# Reshaping a nanobody against a Tenacibaculum HTH domain

The target is an HTH crp-type domain-containing protein from an unclassified Tenacibaculum, and the binder is a nanobody.

Target sequence: MDKRLFEYLKLYTQKKNTNVIKLSHNELSKEIGTTREVISKILKQFELSGIVKLQFKQIELCKTDAYLE

Starting nanobody: QVQLQESGGGLVQAGGSLRLSCAASGNISNIKAYGWYRQAPGKEREFVAGILGGLTFYADSVKGRFTISRDNAKNTVYLQMNSLKPEDTAVYYCAALDAKTGEAYWGQGTQVTVSS

Co-folded model of the target and the binder:
Amino acid sequence: MDKRLFEYLKLYTQKKNTNVIKLSHNELSKEIGTTREVISKILKQFELSGIVKLQFKQIELCKTDAYLE
Amino acid sequence: QVQLQESGGGLVQAGGSLRLSCAASGNISNIKAYGWYRQAPGKEREFVAGILGGLTFYADSVKGRFTISRDNAKNTVYLQMNSLKPEDTAVYYCAALDAKTGEAYWGQGTQVTVSS
Repeated sequence: MDKRLFEYLKLYTQKKNTNVIKLSHNELSKEIGTTREVISKILKQFELSGIVKLQFKQIELCKTDAYLE
Repeated sequence: QVQLQESGGGLVQAGGSLRLSCAASGNISNIKAYGWYRQAPGKEREFVAGILGGLTFYADSVKGRFTISRDNAKNTVYLQMNSLKPEDTAVYYCAALDAKTGEAYWGQGTQVTVSS
């Protein structure tokens, strides 16, 4: 689920030519095929790990490159 | 409840190295994400490095100089800081997120001071 959401956010930013995702957690849950609660928890993990910044009514994708441990 | 204890901070000359440790204890079975943050006096806390699902992430200002790693047997996350600069001077905080509840936990911080 984490990887699917990350790839969706990357694709979104590429298609829209922006690093800002203006989708609600509920809208993302429909796109991914899960619950809003699951999306919210994954996004908090991404925020802690620096992948995103969670902002008022939007999500900023901060990191598109990941490094193997 | 999760407890995080940072250690390894101190005073170091520019160009030097330090390794910070963050020991996690308590109900840690659902902790999947860890991060290092820092806060300099008069500034907002900023992201430094994160680890999630076998992947690591870095702030642009520390890429190539800092490495986050994890030892699951010791429930400890590390931040190896090389080529330190005076602008790296800050209190460094370890953070963890419970993947099931969404609750964030923070350590009390460890001071890193880099002299010129």

Residues are numbered sequentially along each chain, not by an antibody scheme. Every structure and outcome here is computed, and nothing has been measured.

The starting design covers a helical stretch of the target and the loops beyond it. In CDR3, A95 and L97 rest against target L48, K44 and Q45, while framework Y37 and F47 meet target residues 47 to 50. CDR2 runs from target Q45 and F46 to the target's tail, where binder G54 and T56 form hydrogen bonds. Binder K32 and R70 make salt bridges with target D2 and E69, respectively.

Each mutant is built on the incumbent, the best design so far, and replaces it only by ranking higher.

## L52I

Scoring L52I suggests much poorer binding. In CDR2, L52 lies against target Q45 and F46, but with isoleucine no reliable complex emerges. The two are isomers, so the likely problem is shape: isoleucine branches right beside the backbone.

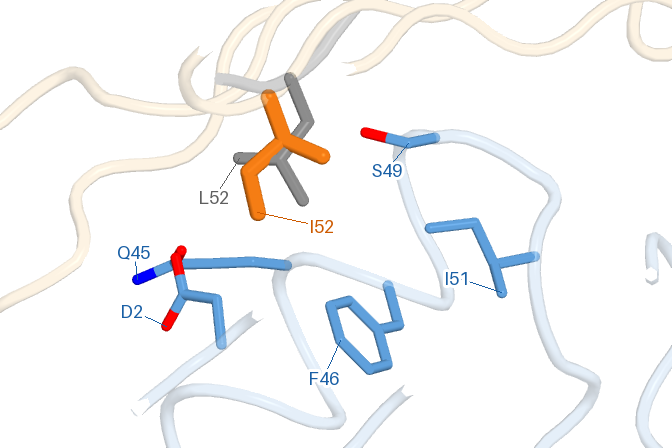
L52I near target Q45 and F46, with the old side chain gray, the new one orange and target residues blue. Here and below, any dashes link polar atoms that lie close in one sampled model; the text counts only contacts that most of the models share.

## A59Q + A95F

When A59Q + A95F is introduced, predicted binding declines sharply and the pose becomes uncertain. A59 in CDR2 only grazes target K63, whereas A95 in CDR3 sits against target L48. A phenyl ring may not fit where a methyl group does, though either replacement could be responsible.

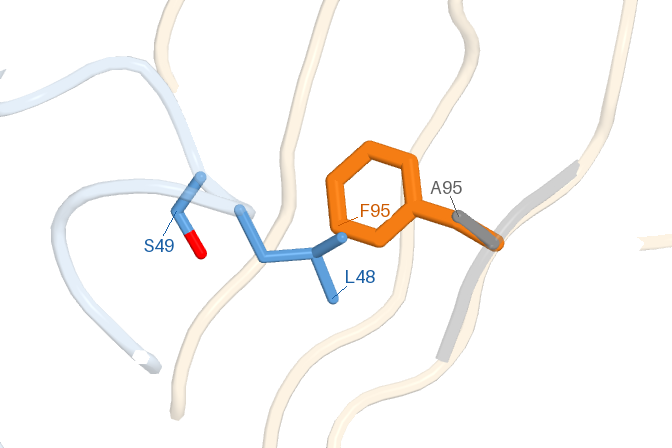
A95F laid onto the earlier design's pose, beside target L48 and S49.

## G54A

Introduced into CDR2, G54A gives a lower predicted affinity. The backbone-to-backbone hydrogen bond with target E69 survives, but the other bond to that residue goes, and a new contact between binder F57 and target F6 does not compensate. The added methyl may restrict a loop shape that glycine allows.

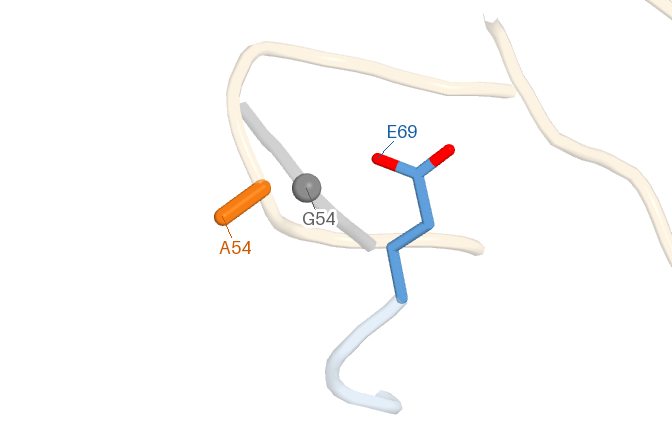
G54A beside target E69.

## L97V

Under L97V, the interface is expected to become stronger. This CDR3 position keeps target Q45 and trades K44 for L48, while binder Y37 also settles against target L48 and binder F57 against target G50. The shorter side chain may let the helix nestle closer. This mutant becomes the incumbent.

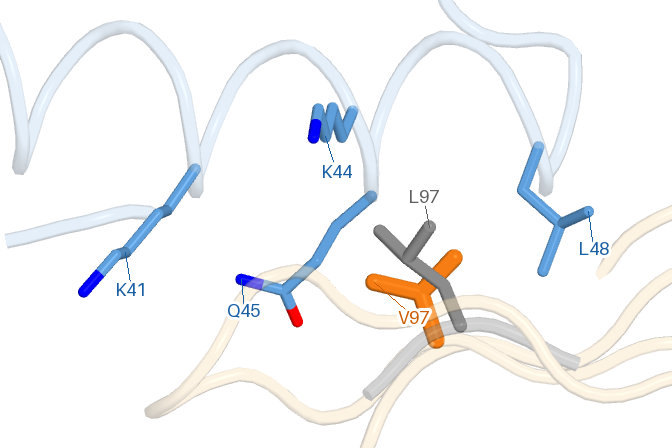
L97V with target K41, K44, Q45 and L48.

## K32S + G102Y

Scoring K32S + G102Y suggests far poorer binding, with no dependable docking. In the incumbent, K32 in CDR1 merely brushes target Q45, and G102 in CDR3 skims target K41 and K44. Tyrosine could crowd the helix or distort the loop, but its effect cannot be separated from the serine's.

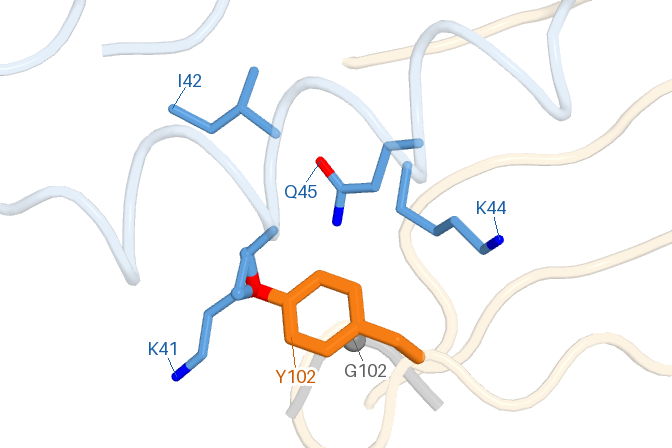
G102Y near target K41, K44 and Q45.

## G50D

When G50D enters the incumbent, predicted binding falls steeply. Binder G50, at the start of CDR2, has only marginal contact with target S49, yet the mutant cannot be placed reliably. There may be little room for a side chain here, or too little water to accommodate a charge.

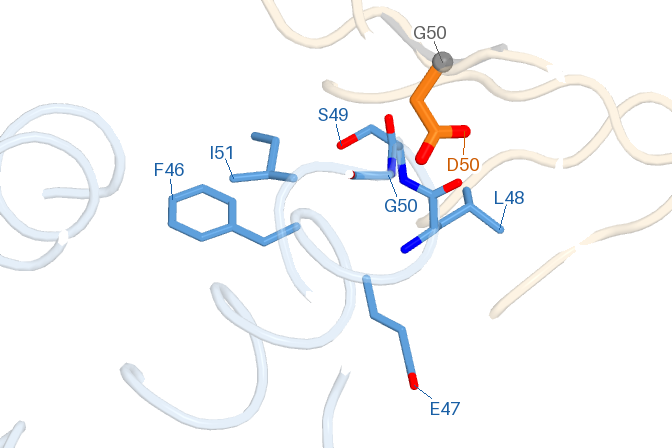
Binder G50D laid onto the earlier design's pose, near target L48, S49 and G50.

## K32N + G53R

Together, K32N + G53R give an improved predicted affinity. Position 32 still only brushes target Q45. In CDR2, G53 has no lasting contact, but arginine forms a salt bridge with target D2 and a hydrogen bond to the backbone of target E69. Binder V97 also reaches target K44. A positive charge plausibly suits this acidic patch, although neither replacement is tested alone. Both carry forward.

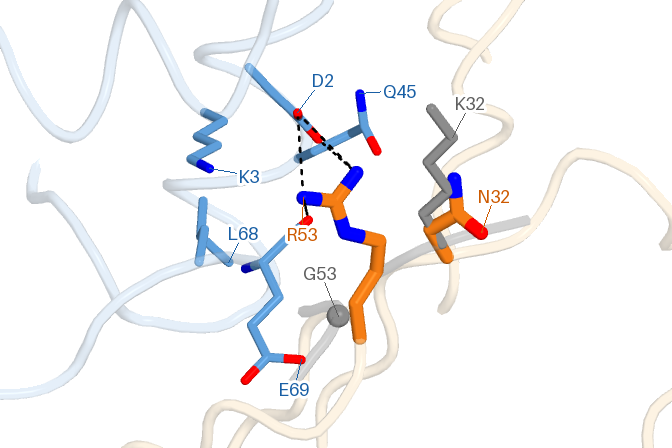
G53R and K32N with target D2, Q45 and E69.

## I51T + L52N

Under I51T + L52N, the modelled interface becomes much weaker. Binder position 51 remains at the fringe of target S49. At 52, leucine lies against target F46, I51 and L68, and asparagine keeps only I51. Binder R53 loses its bond to target E69, and binder L55 leaves target A66. A small amide seems a poor match for this hydrophobic patch, though the threonine may contribute.

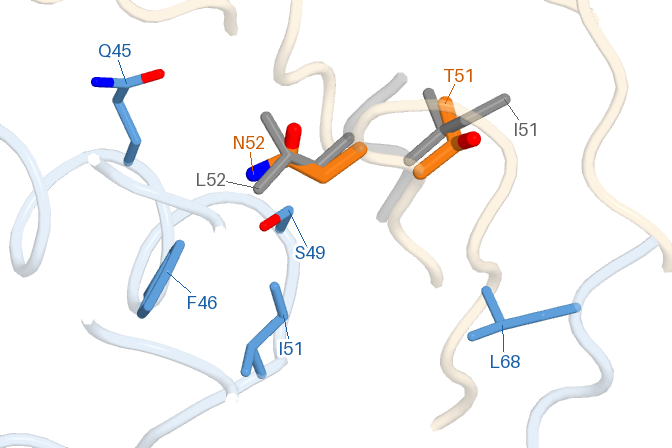
Binder L52N and I51T with target F46, S49, I51 and L68.

## G35S + F57Y

Scoring G35S + F57Y suggests much poorer binding. Serine in CDR1 turns a faint contact with target L48 into a close one, with a hydrogen bond to its backbone. In CDR2, tyrosine keeps target G50 and C62 but trades I51 and T64 for K63, and binder R53 loses its bond to target E69. These changes do not clearly explain so large a drop.

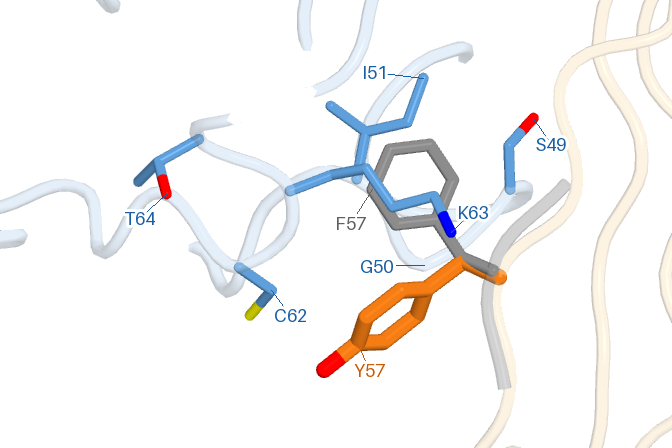
F57Y with target G50, I51, C62, K63 and T64.

## R53Y

When R53Y is introduced, predicted binding declines. Tyrosine hydrogen-bonds to target D2, but the salt bridge and the bond to target E69 are gone. Binder L55 also leaves target F6, while binder Y37 gains a bond to the backbone of target E47. This single replacement supports the value of arginine's charge and reach.

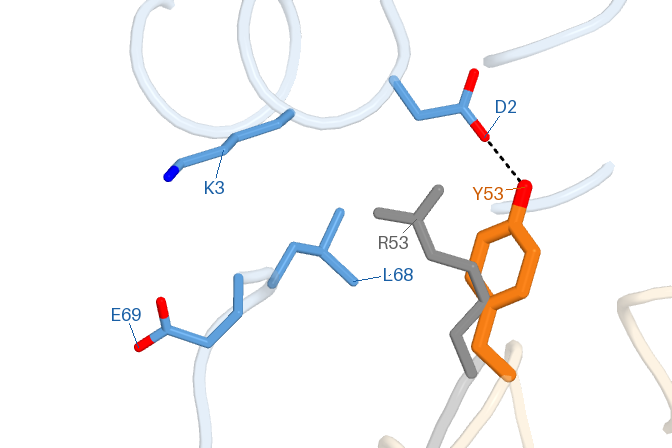
R53Y with target D2 and E69.

## F57N

Introduced into CDR2, F57N gives a higher predicted affinity. Phenylalanine spreads over target G50, I51, C62 and T64. Asparagine keeps only G50 but hydrogen-bonds to the backbone of target S49. Binder L55 now meets target K63, and the backbone of binder T56 bonds to it, although binder R53 loses its bond to target E69. A compact polar group may let the loop seat better. This is the new incumbent.

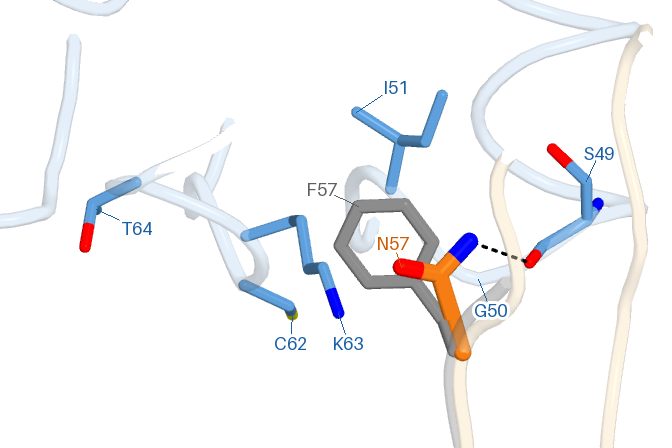
F57N with target S49, G50, I51, C62 and T64.

## A104T

Under A104T, the interface is predicted to be about as strong as before. Alanine at this CDR3 position makes no consistent contact, and threonine just reaches target K44 and L48. Binder N57 picks up target K63, but these additions apparently count for little. The incumbent stays.

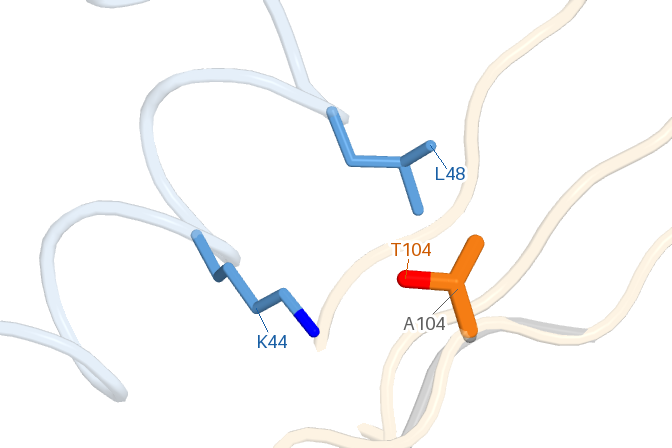
A104T near target K44 and L48.

## L52Y + A104T

Scoring L52Y + A104T suggests better binding. Tyrosine retains leucine's contacts with target F46, I51 and L68, extends to Q45 and D2, and hydrogen-bonds to D2. Its ring suits the hydrophobic patch and its hydroxyl the polar rim. Because A104T alone makes little difference to the same incumbent, tyrosine probably drives the gain, although T104 now hydrogen-bonds to target K44 and may help. Both are kept.

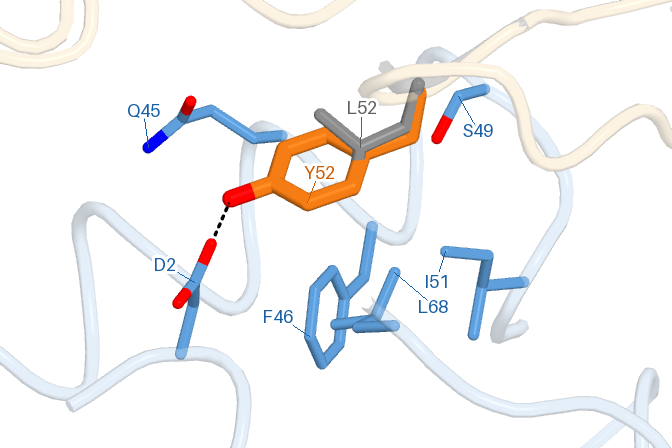
L52Y with target D2, Q45, F46, I51 and L68.

## Y34R + N57Y

When Y34R + N57Y is introduced, predicted binding declines. Position 34 in CDR1 stays peripheral to target L48 and S49. Tyrosine at 57 covers target G50, I51 and C62 to T64, but gives up the bond to S49. Binder T56 and Y58 gain contacts around target T64 and D65, while binder Y52 loses target L68 and binder L55 loses target I51 and K63. The ring may displace CDR2, though the arginine could share the blame.

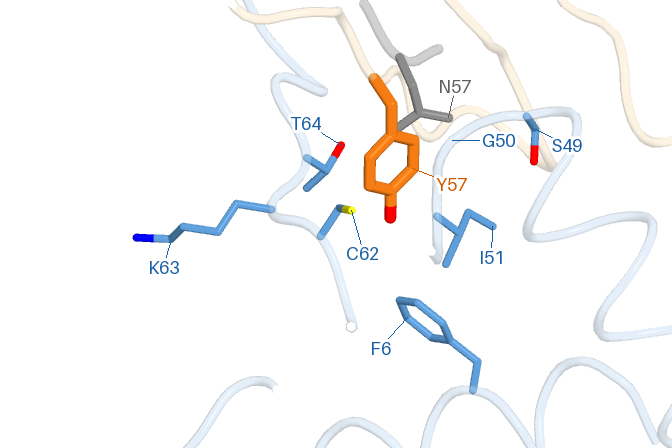
N57Y with target S49, G50, I51, C62, K63 and T64.

## A33L + G35R

Introduced into CDR1, A33L + G35R give a severely compromised predicted affinity. Leucine adds target L48 to alanine's contact with Q45, and arginine presses against L48 and bonds to its backbone. Binder Y52 and R53 gain contacts too. However, framework Y37 loses both its bond and its packing with target L48, and framework F47 loses target S49. The added bulk seems to push the helix off the framework.

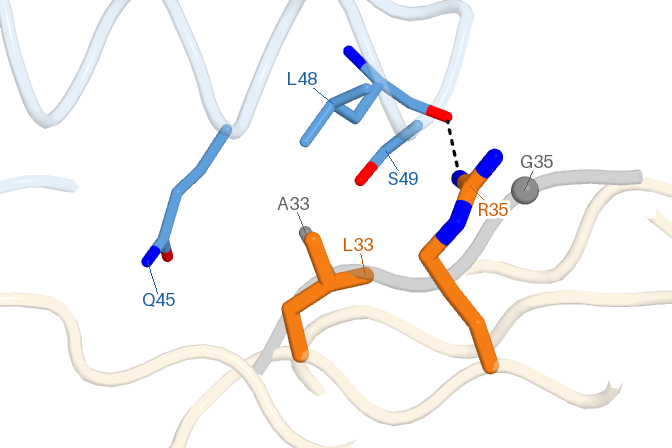
A33L and G35R with target Q45, L48 and S49.

## Y34T + Y52S

Under Y34T + Y52S, the interface is expected to become far weaker. Position 34 again changes little at the interface. Serine at 52 only skims target S49 and I51, giving up tyrosine's broad coverage and its bond to target D2. Binder L55 and T56 lose target K63, and binder V97 loses target K44. Emptying position 52 is the likelier cause.

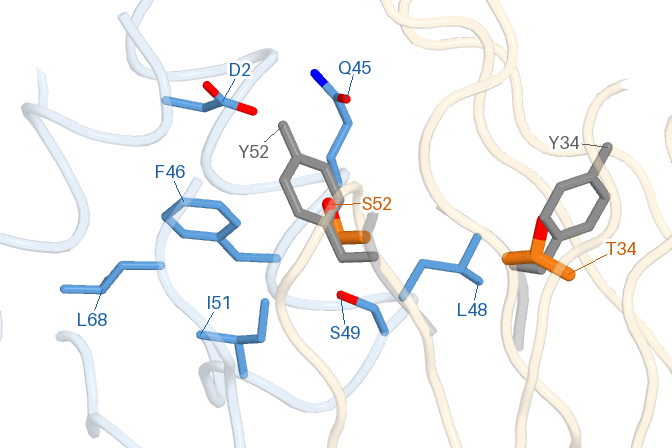
Y52S and Y34T with target D2, F46, L48, S49, I51 and L68.

## G50T

Scoring G50T suggests far poorer binding, and glycine's light touch on target S49 gives way to an unresolved pose. Threonine is neutral, so charge alone is unlikely to explain the G50D result. Lack of space, or a backbone that needs glycine, would fit both.

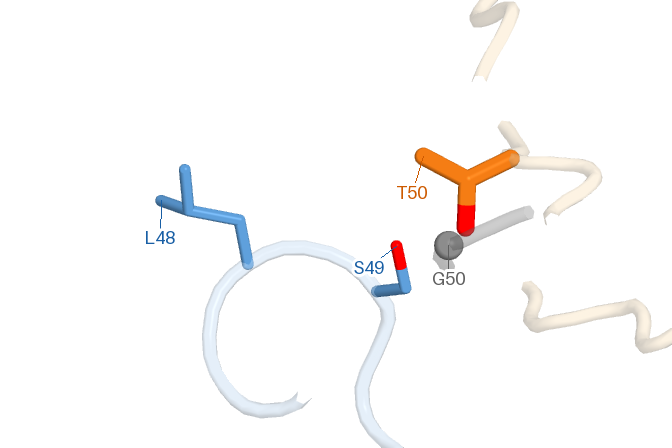
Binder G50T near target L48 and S49.

## G50N + R53G

When G50N + R53G is introduced, predicted binding collapses and no trustworthy complex forms. The pair adds a side chain near target S49 and removes the arginine that engages target D2 and E69. Earlier incumbents dock with glycine at 53, which points toward position 50 without isolating it.

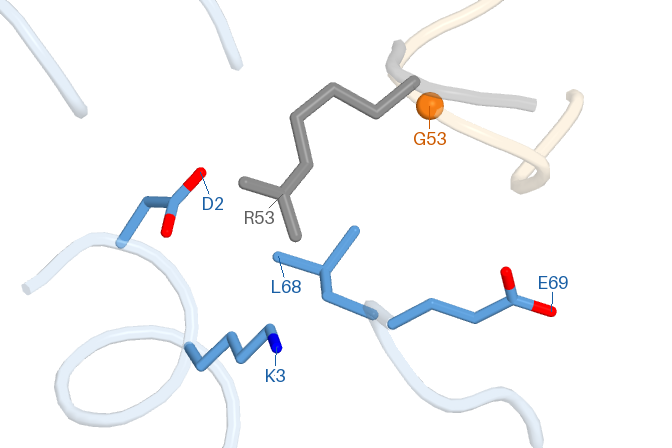
R53G laid onto the earlier design's pose, near target D2 and E69.

## G50D + T104A

Together, G50D + T104A give a much lower predicted affinity, again without a settled pose. Alanine cannot make threonine's hydrogen bond to target K44, but G50D alone has the same outcome in an earlier incumbent, so aspartate near target S49 is the probable cause.

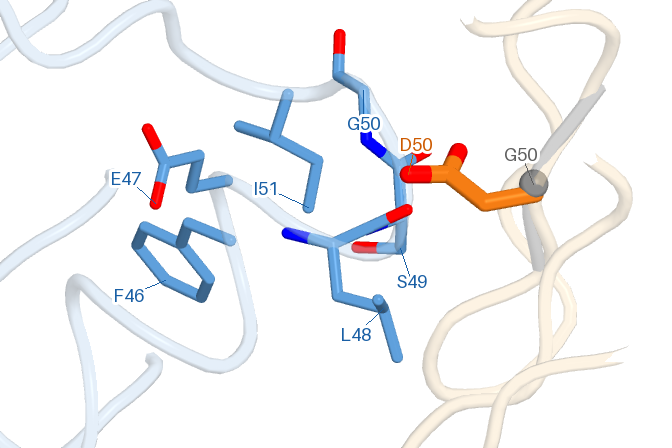
Binder G50D laid onto the earlier design's pose, near target L48, S49 and G50.

## The resulting design

The best design carries K32N + L52Y + G53R + F57N + L97V + A104T. It ranks far above the start in predicted binding, and its interface is modelled with confidence.

Final sequence: QVQLQESGGGLVQAGGSLRLSCAASGNISNINAYGWYRQAPGKEREFVAGIYRGLTNYADSVKGRFTISRDNAKNTVYLQMNSLKPEDTAVYYCAAVDAKTGETYWGQGTQVTVSS

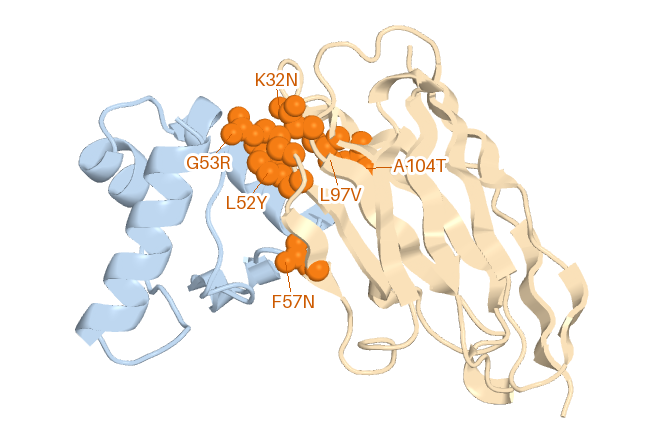
The final complex, with the target pale blue, the binder pale orange and side chains that differ from the start as orange spheres.

## What this target wants

The predictions favor a CDR2 that combines hydrophobic coverage with well-placed polar groups. Binder Y52 covers target F46, I51 and L68 and bonds to D2, with binder L55 extending that coverage. Binder R53 supplies a positive charge for target D2, and a compact asparagine at 57 bonds to the backbone of target S49.

Along the target helix, the models favor modest side chains. Binder A33, A95 and V97 fit against target Q45 and L48, leaving framework Y37 and F47 in reach of target L48 to G50. The backbones of binder K100 and G102 bond to target K41 and K44, respectively. T104 also bonds to target K44, though its separate benefit is uncertain.

The predictions argue most firmly against replacing binder G50, and also against alanine at 54, isoleucine at 52 and tyrosine at 53. Small polar residues at 52, tyrosine at 57 and added bulk at 33, 35, 95 or 102 look unfavorable too, but were tried only in pairs. Extra contacts are no guarantee of better predicted binding, especially when they displace those already holding the complex together.